# A minibinder against a glutamine amidotransferase domain

We begin with a 75-residue minibinder, set against a glutamine amidotransferase domain-containing protein from Alphaproteobacteria.

The target: MHIRILETGEPPAPLNREYGAYPAMFERMLAPLSSRFSFSTSAIFKGEAAPGPSEFDGLLITGSPSGVYDGDSWITNAEKLARLTAKAGKPQVGVCFGHQLMAQAFGGEVTKSDRGWGVGVHKYELNGSAPWMTPPARRIACAVSHQDQVVTPPPGARVLGGSDFCPNGVIEYAQGPAISFQPHPEFAHDFGAALLRLRAERTPKDRVETGLSSYKNRSDRELMGRWIANFFLNHAR

The starting design: MADLTIEELVRRAAAGDIDAMQALAKWLASSEDVGFGIEDFLSYSPEQQRQIIQFEAERGVRYLAGEDESFRLRR

In silico complex, binder last:
């Protein structure tokens, strides 16, 4: 199972040097879960060409500091790739920016939310199930770091879960084997806390304090990693 | 099972020992760890409960090997 990671951004300096890039975080999460996984990266935000669906077995779209509405050509090309991947019947997973990009690519709507920054470990209620959600959960706790949200899911999509802050947090798409998550299962808690500290001046103090405290709590990032692995393996050729 | 260490419970549960899985579930339910929801767990079918506990056991094996520090069963 060859997974192409579509790299859409990087951690801010100095965290990019201390913690590495987002593709490595996803590889650390997924590689231990199956010897069938292999990985490659397309850094489209740096001007690398978008791959074609024939070059991979599954697609994983990372987070980014960008908004899907920013108008850059690499964003438009990433949306086109998501649609082509679905047409080819190949599984894809979007996280954070990738969640928003997939929703927009399939006809949903993404905006900067009036609710401001979501930071720290948030709890999502799960309202649906799918075969890849094994073991099951009725709620998950996972790191979040976003201001933009999917406000209108695409036609035919199933919203599997969310929170009062982020109602459309877990989506399964009608267009093909495609799922997405607003939370970051790839964030280790030390990275999530470091990122929040770096943003502290631009984040309400109560959210910074609550968010930093929440990183001391157990999260379901490993469960979500298992779910993503199951999703890819269920659609492996 | 009452005399087993948590390390032994985790290893036996990971190997599919049903009595160890039940003992691990009871141990997790008594934890102050906010990550294990006992009310949600009790609402699942027996098959789903086994899946959840098998996952927790596998996670516990990784913690014992020094591979996952997020597996904390007490504060």
């Amino acid at each position: 199972m060859h997974i192409r990671i579509l790299e859409t951004g990087e951690p801010p300096a100095p965290l990019n040097r201390e913690y590495g890039a987002y593709p490595a975080m996803f590889e650390r999460m997924l590689a231990p879960l199956s010897s069938r996984f292999s990985f490659s990266t397309s850094a489209i935000f740096k001007g690398e060409a978008a791959p074609g669906p024939s070059e991979f077995d599954g697609l994983l779209i990372t987070g980014s500091p960008s908004g899907v509405y920013d108008g850059d050509s690499w964003i438009t090309n990433a949306e086109k790739l998501a649609r082509l991947t679905a047409k080819a019947g190949k599984p894809q997973v979007g996280v954070c920016f990738g969640h928003q990009l997939m929703a927009q690519a399939f006809g949903g709507e993404v905006t900067k939310s009036d609710r401001g920054w979501g930071v720290g470990v948030h709890k999502y209620e799960l309202n649906g199930s799918a075969p890849w959600m094994t073991p099951p959960a009725r709620r998950i706790a996972c790191a979040v770091s976003h201001q933009d949200q999917v406000v209108t899911p695409p036609p035919g999509a199933r919203v599997l879960g969310g929170s009062d802050f982020c109602p459309n947090g877990v989506i399964e798409y009608a267009q093909g084997p495609a799922i997405s998550f607003q939370p970051h299962p790839e964030f280790a808690h030390d990275f999530g806390a470091a990122l929040l500290r770096l943003r502290a001046e631009r984040t309400p103090k109560d959210r910074v304090e609550t968010g930093l405290s929440s990183y001391k709590n157990r999260s379901d990032r490993e469960l979500m990693g298992r779910w993503i692995a199951n999703f890819f393996l269920n659609h492996a050729r | 099972m009452a005399d087993l260490t948590i390390e032994e419970l985790v290893r036996r549960a990971a190997a599919g020992d049903i009595d160890a899985m039940q003992a691990l579930a009871k141990w997790l339910a008594s934890s102050e760890d906010v990550g294990f929801g006992i009310e949600d767990f009790l609402s699942y079918s027996p098959e789903q409960q086994r899946q959840i506990i098998q996952f927790e056991a596998e996670r516990g094996v990784r913690y014992l090997a020094g591979e996952d520090e997020s597996f904390r069963l007490r504060r």

The binder's helix 4 lies across the target's P135 and P136 and reaches the helix carrying E222, L223 and R226. Helix 3 and the following loop meet the target's R138 and R139, while the binder's D33 and E56 pair with R218. All structures and binding effects here are model predictions, and experiments might show something different.

## Helix 4 and the neighboring loops

The E56N variant is predicted to bind less strongly than the start. On helix 4, E56 forms a salt bridge with the target's R218, whereas the shorter, uncharged asparagine finds no lasting partner. The binder's D68 also leaves the target's E222. The lost charge pair is the likely cost.

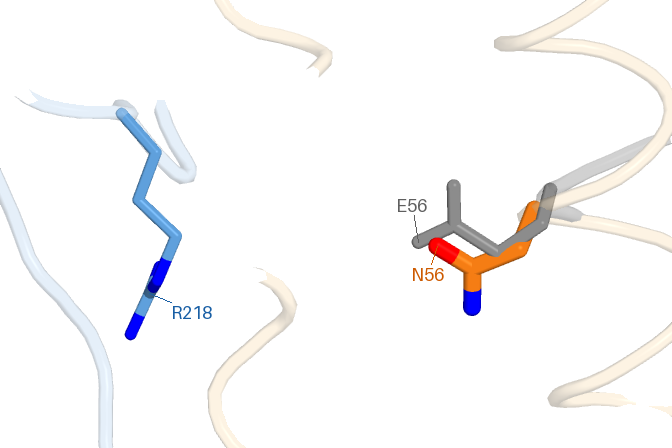
E56N beside the target's R218, with the old side chain gray, the new one orange and target residues blue. The close-ups each come from a single predicted structure, whose polar contacts are dashed; the discussion ignores those that don't recur across predictions.

Q48F/I52K/D68K is predicted to be very unfavorable for binding. Originally, Q48 and I52 on helix 4 cover the target's P136, I52 also touches P135, and the loop residue D68 sits near E222. The variant cannot be placed reliably. Lysine against nonpolar proline rings is a plausible problem, though we cannot separate the mutations.

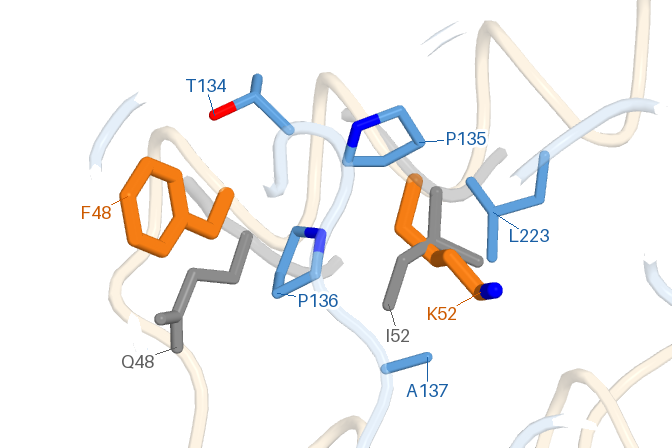
I52K and Q48F, with the target's T134 to A137 and L223.

Once F55M/R59D is introduced, the binder becomes much weaker in the model, with no dependable pose. Both positions are on helix 4: F55 nestles among the target's P135, E222, L223 and R226, and R59 pairs with E222. The variant gives up a broad ring and would bring acid toward acid, and either could hurt.

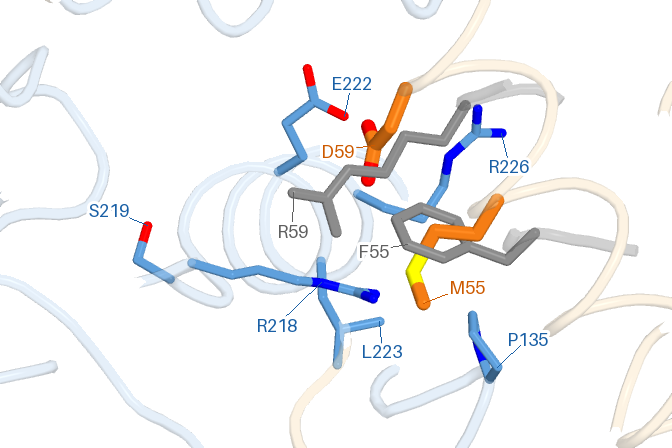
F55M and R59D laid onto the earlier pose, with the target's P135, R218, S219, E222, L223 and R226.

Next comes Q51H/F55E, a predicted regression from the running best, still our starting design. Q51 on helix 4 normally rests against the target's T134 and P135. The new pose is uncertain, but glutamate seems a poor substitute for F55 between proline, leucine and another glutamate.

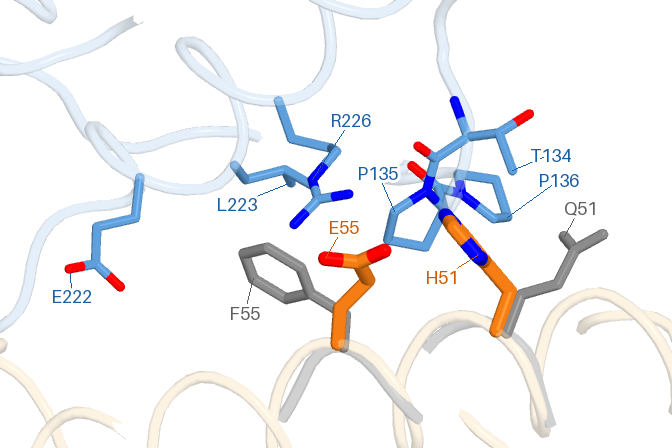
F55E and Q51H laid onto the earlier pose, with the target's T134 to P136, E222, L223 and R226.

The model suggests that D33W/G35Q/D40K leaves affinity far lower than before. The loop residue D33 pairs with the target's R218, which G35 only grazes, and D40 on helix 3 pairs with R139. No trustworthy pose emerges, perhaps because both acids are gone and a lysine would face arginines.

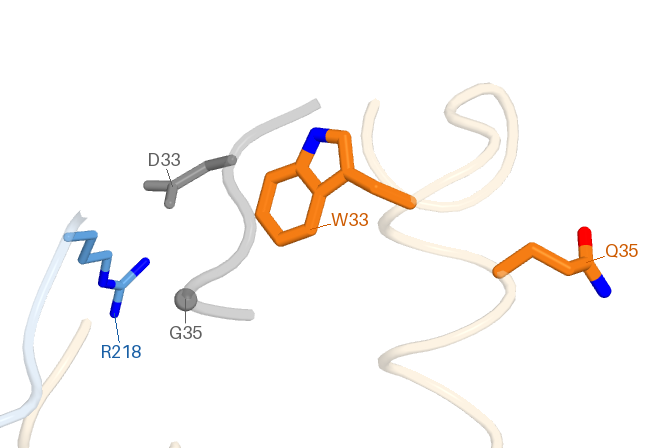
D33W and G35Q laid onto the earlier pose, with the target's R218.

## The tail and the proline loop

The E69D variant is predicted to bind more strongly, and becomes the running best. In the binder's C-terminal tail, E69 has no persistent partner. Aspartate, one carbon shorter, lies against the target's H189, hydrogen-bonds to its backbone and forms a salt bridge with R221. The binder's S70 gains a backbone hydrogen bond with S219, although R59 loses its bridge to E222. The shorter acid appears to anchor the tail.

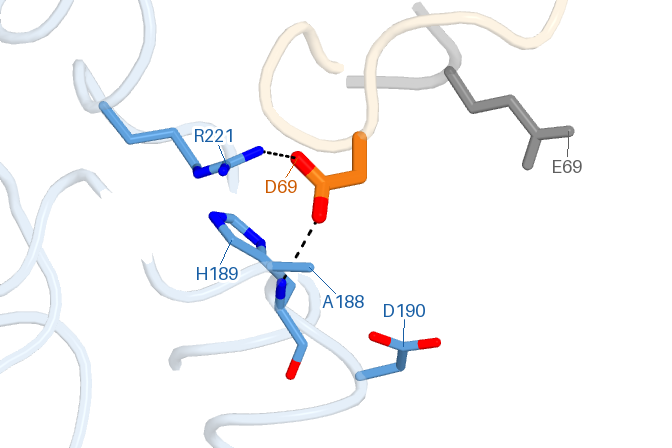
E69D, with the target's A188, H189, D190 and R221.

Q48D/Q51D/S70T is expected to be strongly unfavorable. On helix 4, D48 still touches the target's P136, but D51 hardly reaches P135. In the tail, T70 contacts H189, S219 and R221 but lacks serine's backbone bond to S219. Both poorer proline coverage and that missing bond may contribute.

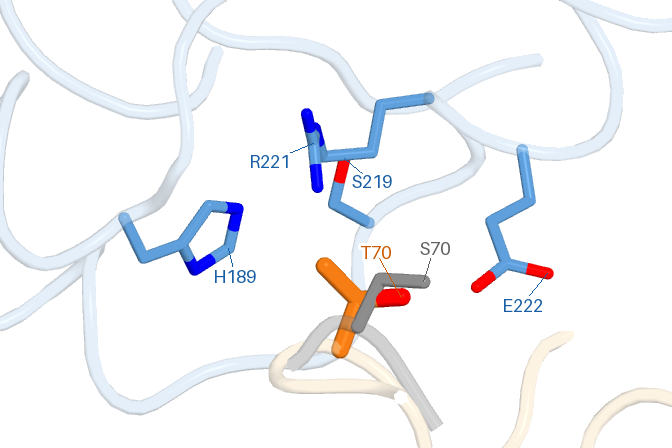
S70T, with the target's H189, S219, R221 and E222.

With Y44E/E67K/D69L, we get a much weaker predicted binder and no reliable pose. Y44, in the loop after helix 3, lies against the target's P136 and R138 and hydrogen-bonds to the R138 backbone, while E67 in the tail merely brushes E222. Losing the ring, or D69's polar hold on H189 and R221, could explain the drop.

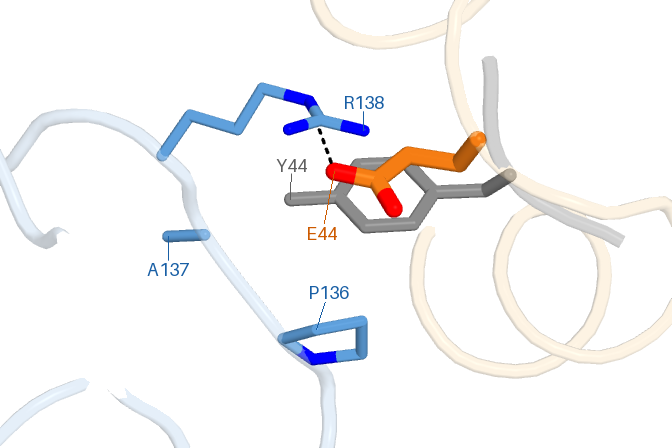
Y44E, with the target's P136, A137 and R138.

D40N/E58S/E67D is, by prediction, a large regression from the running best. Neutralizing D40 removes the charge that pairs with the target's R139, whereas E58 on helix 4 and E67 only skim R226 and E222, respectively. That makes D40N a suspect, but the pose is too uncertain to tell.

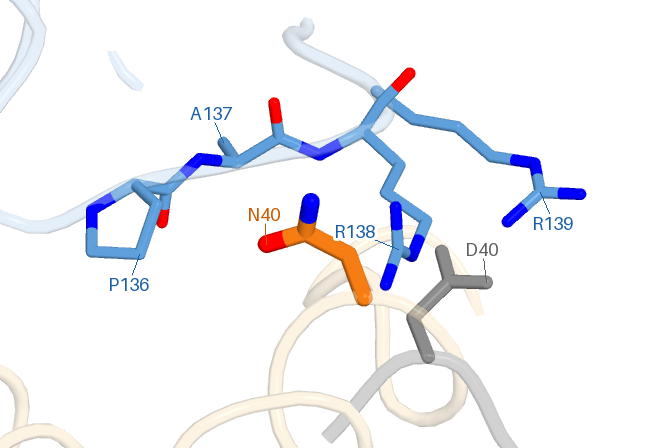
D40N laid onto the earlier pose, with the target's P136 to R139.

The model suggests that M21Q/V34D/Y44F raises affinity, so we carry all three forward. Position 21, on helix 2, makes no regular target contact either way. In its loop, D34 keeps valine's contact with the target's K123, now offering an opposite charge, but loses those with A141 and R218. F44 gives up tyrosine's hydrogen bond and spreads across P136, A137 and R138. The binder's S43 gains a backbone bond to R138, and its R72 bonds to the backbones of Y215 and N217. No single mutation can claim the gain.

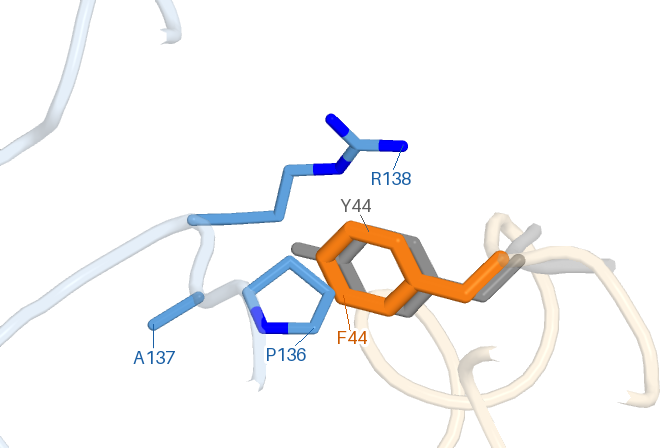
Y44F, with the target's P136, A137 and R138.

The F44Y/D69E variant is expected to bind less strongly. Y44 keeps the ring's contacts and regains its hydrogen bond to the target's R138. E69, however, loses H189 and R221 and sits near the like-charged D190, while the binder's S70 loses its bond to S219. This points toward the tail, consistent with E69D alone.

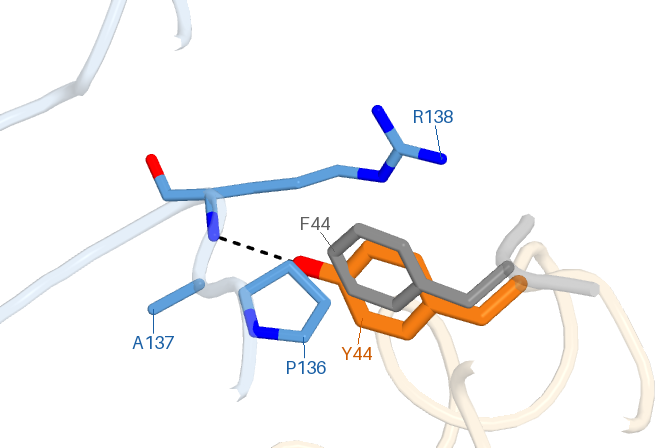
F44Y, with the target's P136, A137 and R138.

F44L/R62Q is computed to be very unfavorable. It replaces the ring spanning the target's P136 to R138 and removes the charge with which R62, on helix 4, pairs with E222. Without a credible pose, we cannot divide the blame.

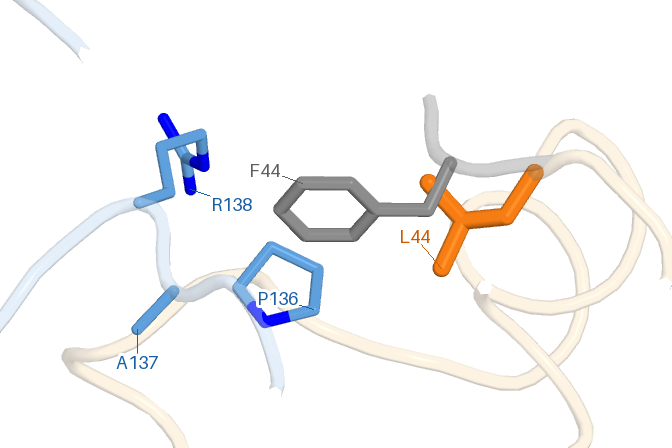
F44L, with the target's P136, A137 and R138.

Once D34E/F44L is introduced, predicted binding becomes much weaker. E34 scarcely meets the target's K123, and L44 retains only P136. The binder's D40 gains a salt bridge with R138, but S43 loses its backbone bond there, Q51 leaves P135, and R72 releases Y215.

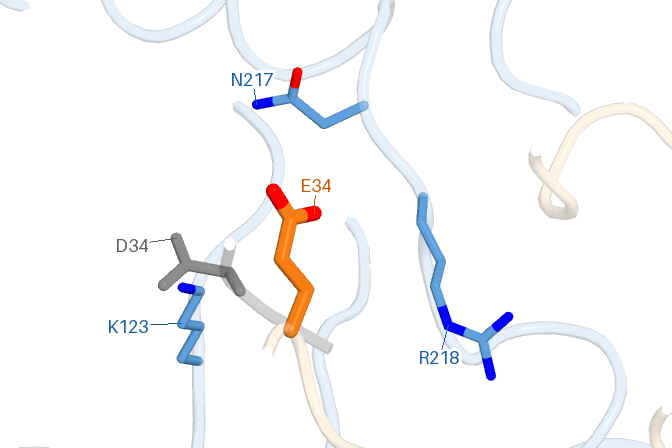
D34E, with the target's K123, N217 and R218.

Now take F44L alone: a large predicted regression from the running best. Leucine only grazes the target's P136, and the same S43 and Q51 contacts disappear, though the binder's D34 picks up R218. This mutation suffices for a steep loss. Apparently being hydrophobic is not enough here, and a flat ring helps seat the neighboring residues too.

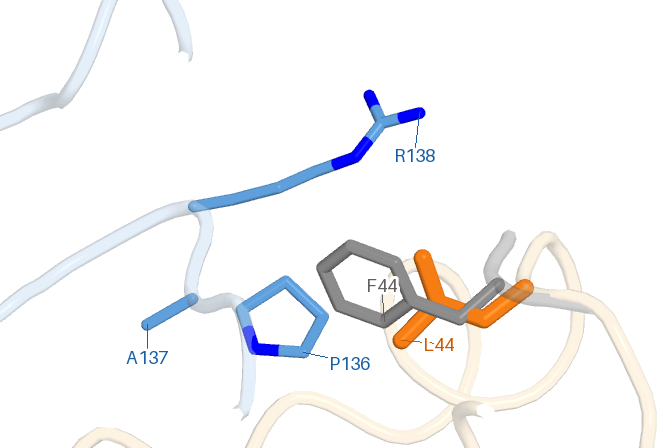
F44L on its own, with the target's P136, A137 and R138.

## Helix 3 and the wider surface

The model suggests that D40E/E56N lowers affinity. E40 preserves aspartate's contacts with the target's R138 and R139, while N56 again loses R218. The tail loosens too, at H189 and Y215. Since E56N also fares poorly on its own, it is the likelier cause.

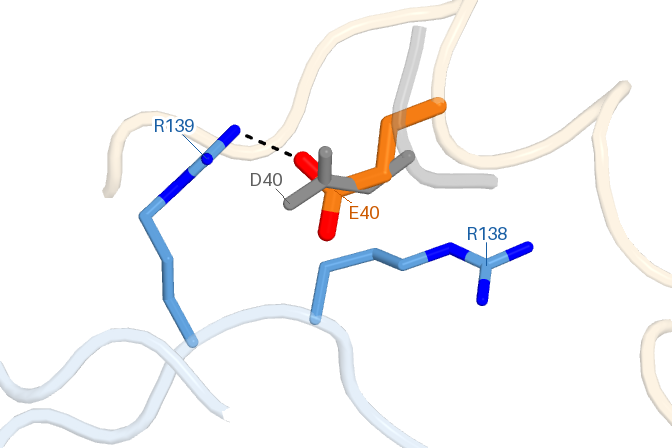
D40E, with the target's R138 and R139.

The D40L/F55L/S70N variant is predicted to bind less strongly. L40 and N70 lose their predecessors' target contacts, and L55 leaves the site around P135 and L223, its backbone bonding to the target's K80 instead. The binder has adopted a different pose, so individual effects are hard to read.

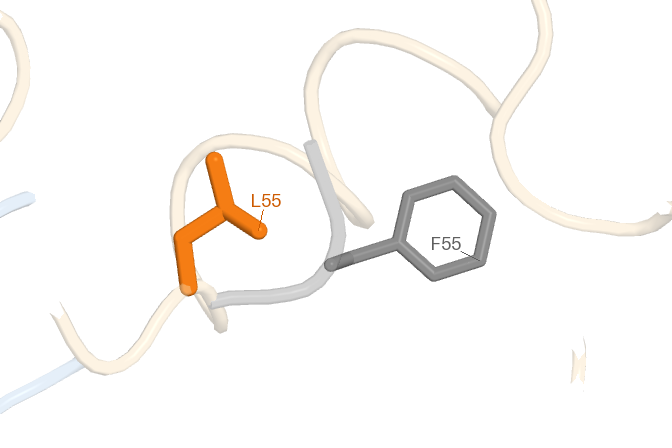
F55L, with the old binder laid onto the new pose and no target residue close enough to draw.

W27K/G37D is predicted to be favorable, and gives a new running best. Position 27, on helix 2, has no sustained target contact before or after. In the loop preceding helix 3, D37 forms a salt bridge with the target's R139 where glycine offered nothing. That plausibly helps, although W27K may contribute indirectly.

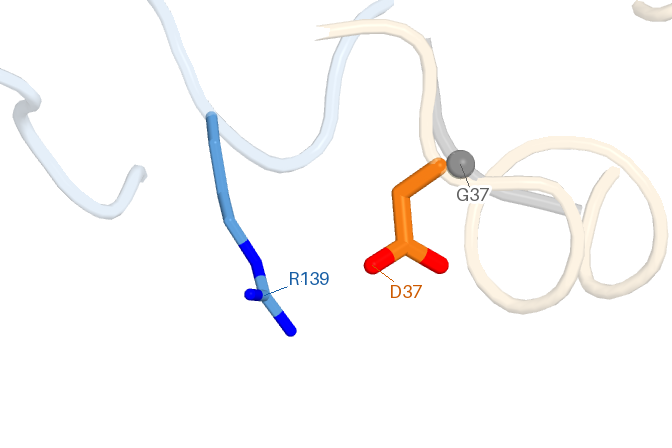
G37D, with the target's R139.

Once T5S/S31Q is introduced, the binder becomes tighter in the model, and we keep both mutations. Both positions lie in loops, and neither holds a target contact before or after, so the contacts do not explain this gain.

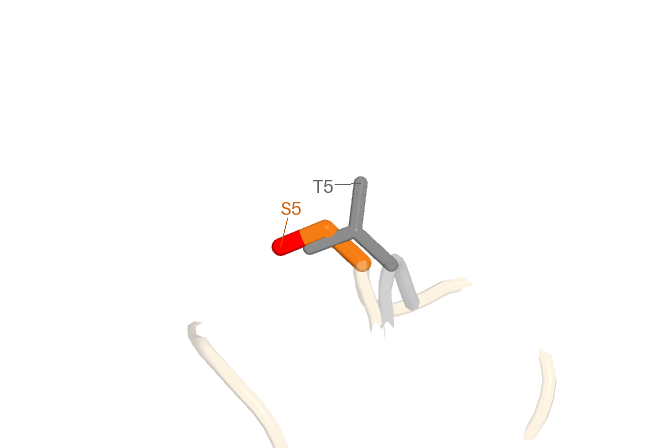
T5S, with no target residue close enough to draw.

## The interface as a whole

That variant is our best overall, carrying T5S/M21Q/W27K/S31Q/V34D/G37D/Y44F/E69D, and it is predicted to bind far better than the start.

Its sequence: MADLSIEELVRRAAAGDIDAQQALAKKLASQEDDGFDIEDFLSFSPEQQRQIIQFEAERGVRYLAGEDDSFRLRR

Its interface is modelled with confidence. Here the binder's D34 forms a salt bridge with the target's K123, while D37's bridge to R139 is no longer evident.

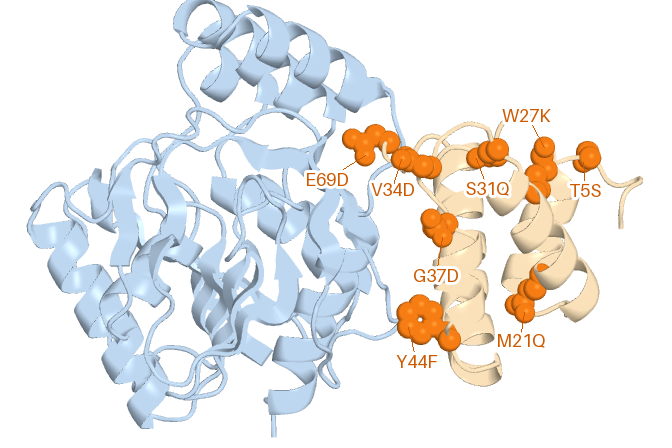
The final complex, with the target pale blue, the binder pale orange and side chains that differ from the start as orange spheres.

So what does this target want? The predictions favor an aromatic ring at binder position 44 over the target's P136 to R138, a short acid at 69 beside H189 and R221, and glutamate at 56 facing R218. Single mutations support each of these choices.

Less directly, they favor F55 between the target's P135 and L223, uncharged side chains at 48, 51 and 52 over the prolines, and serine at 70 beside S219. Charges should complement the target: acids at 34 and 40 for K123 and R139, and arginine at 62 for E222. They argue against leucine at 44, a longer acid at 69, added charge over the prolines, and neutralizing or reversing the acids that meet the target's arginines.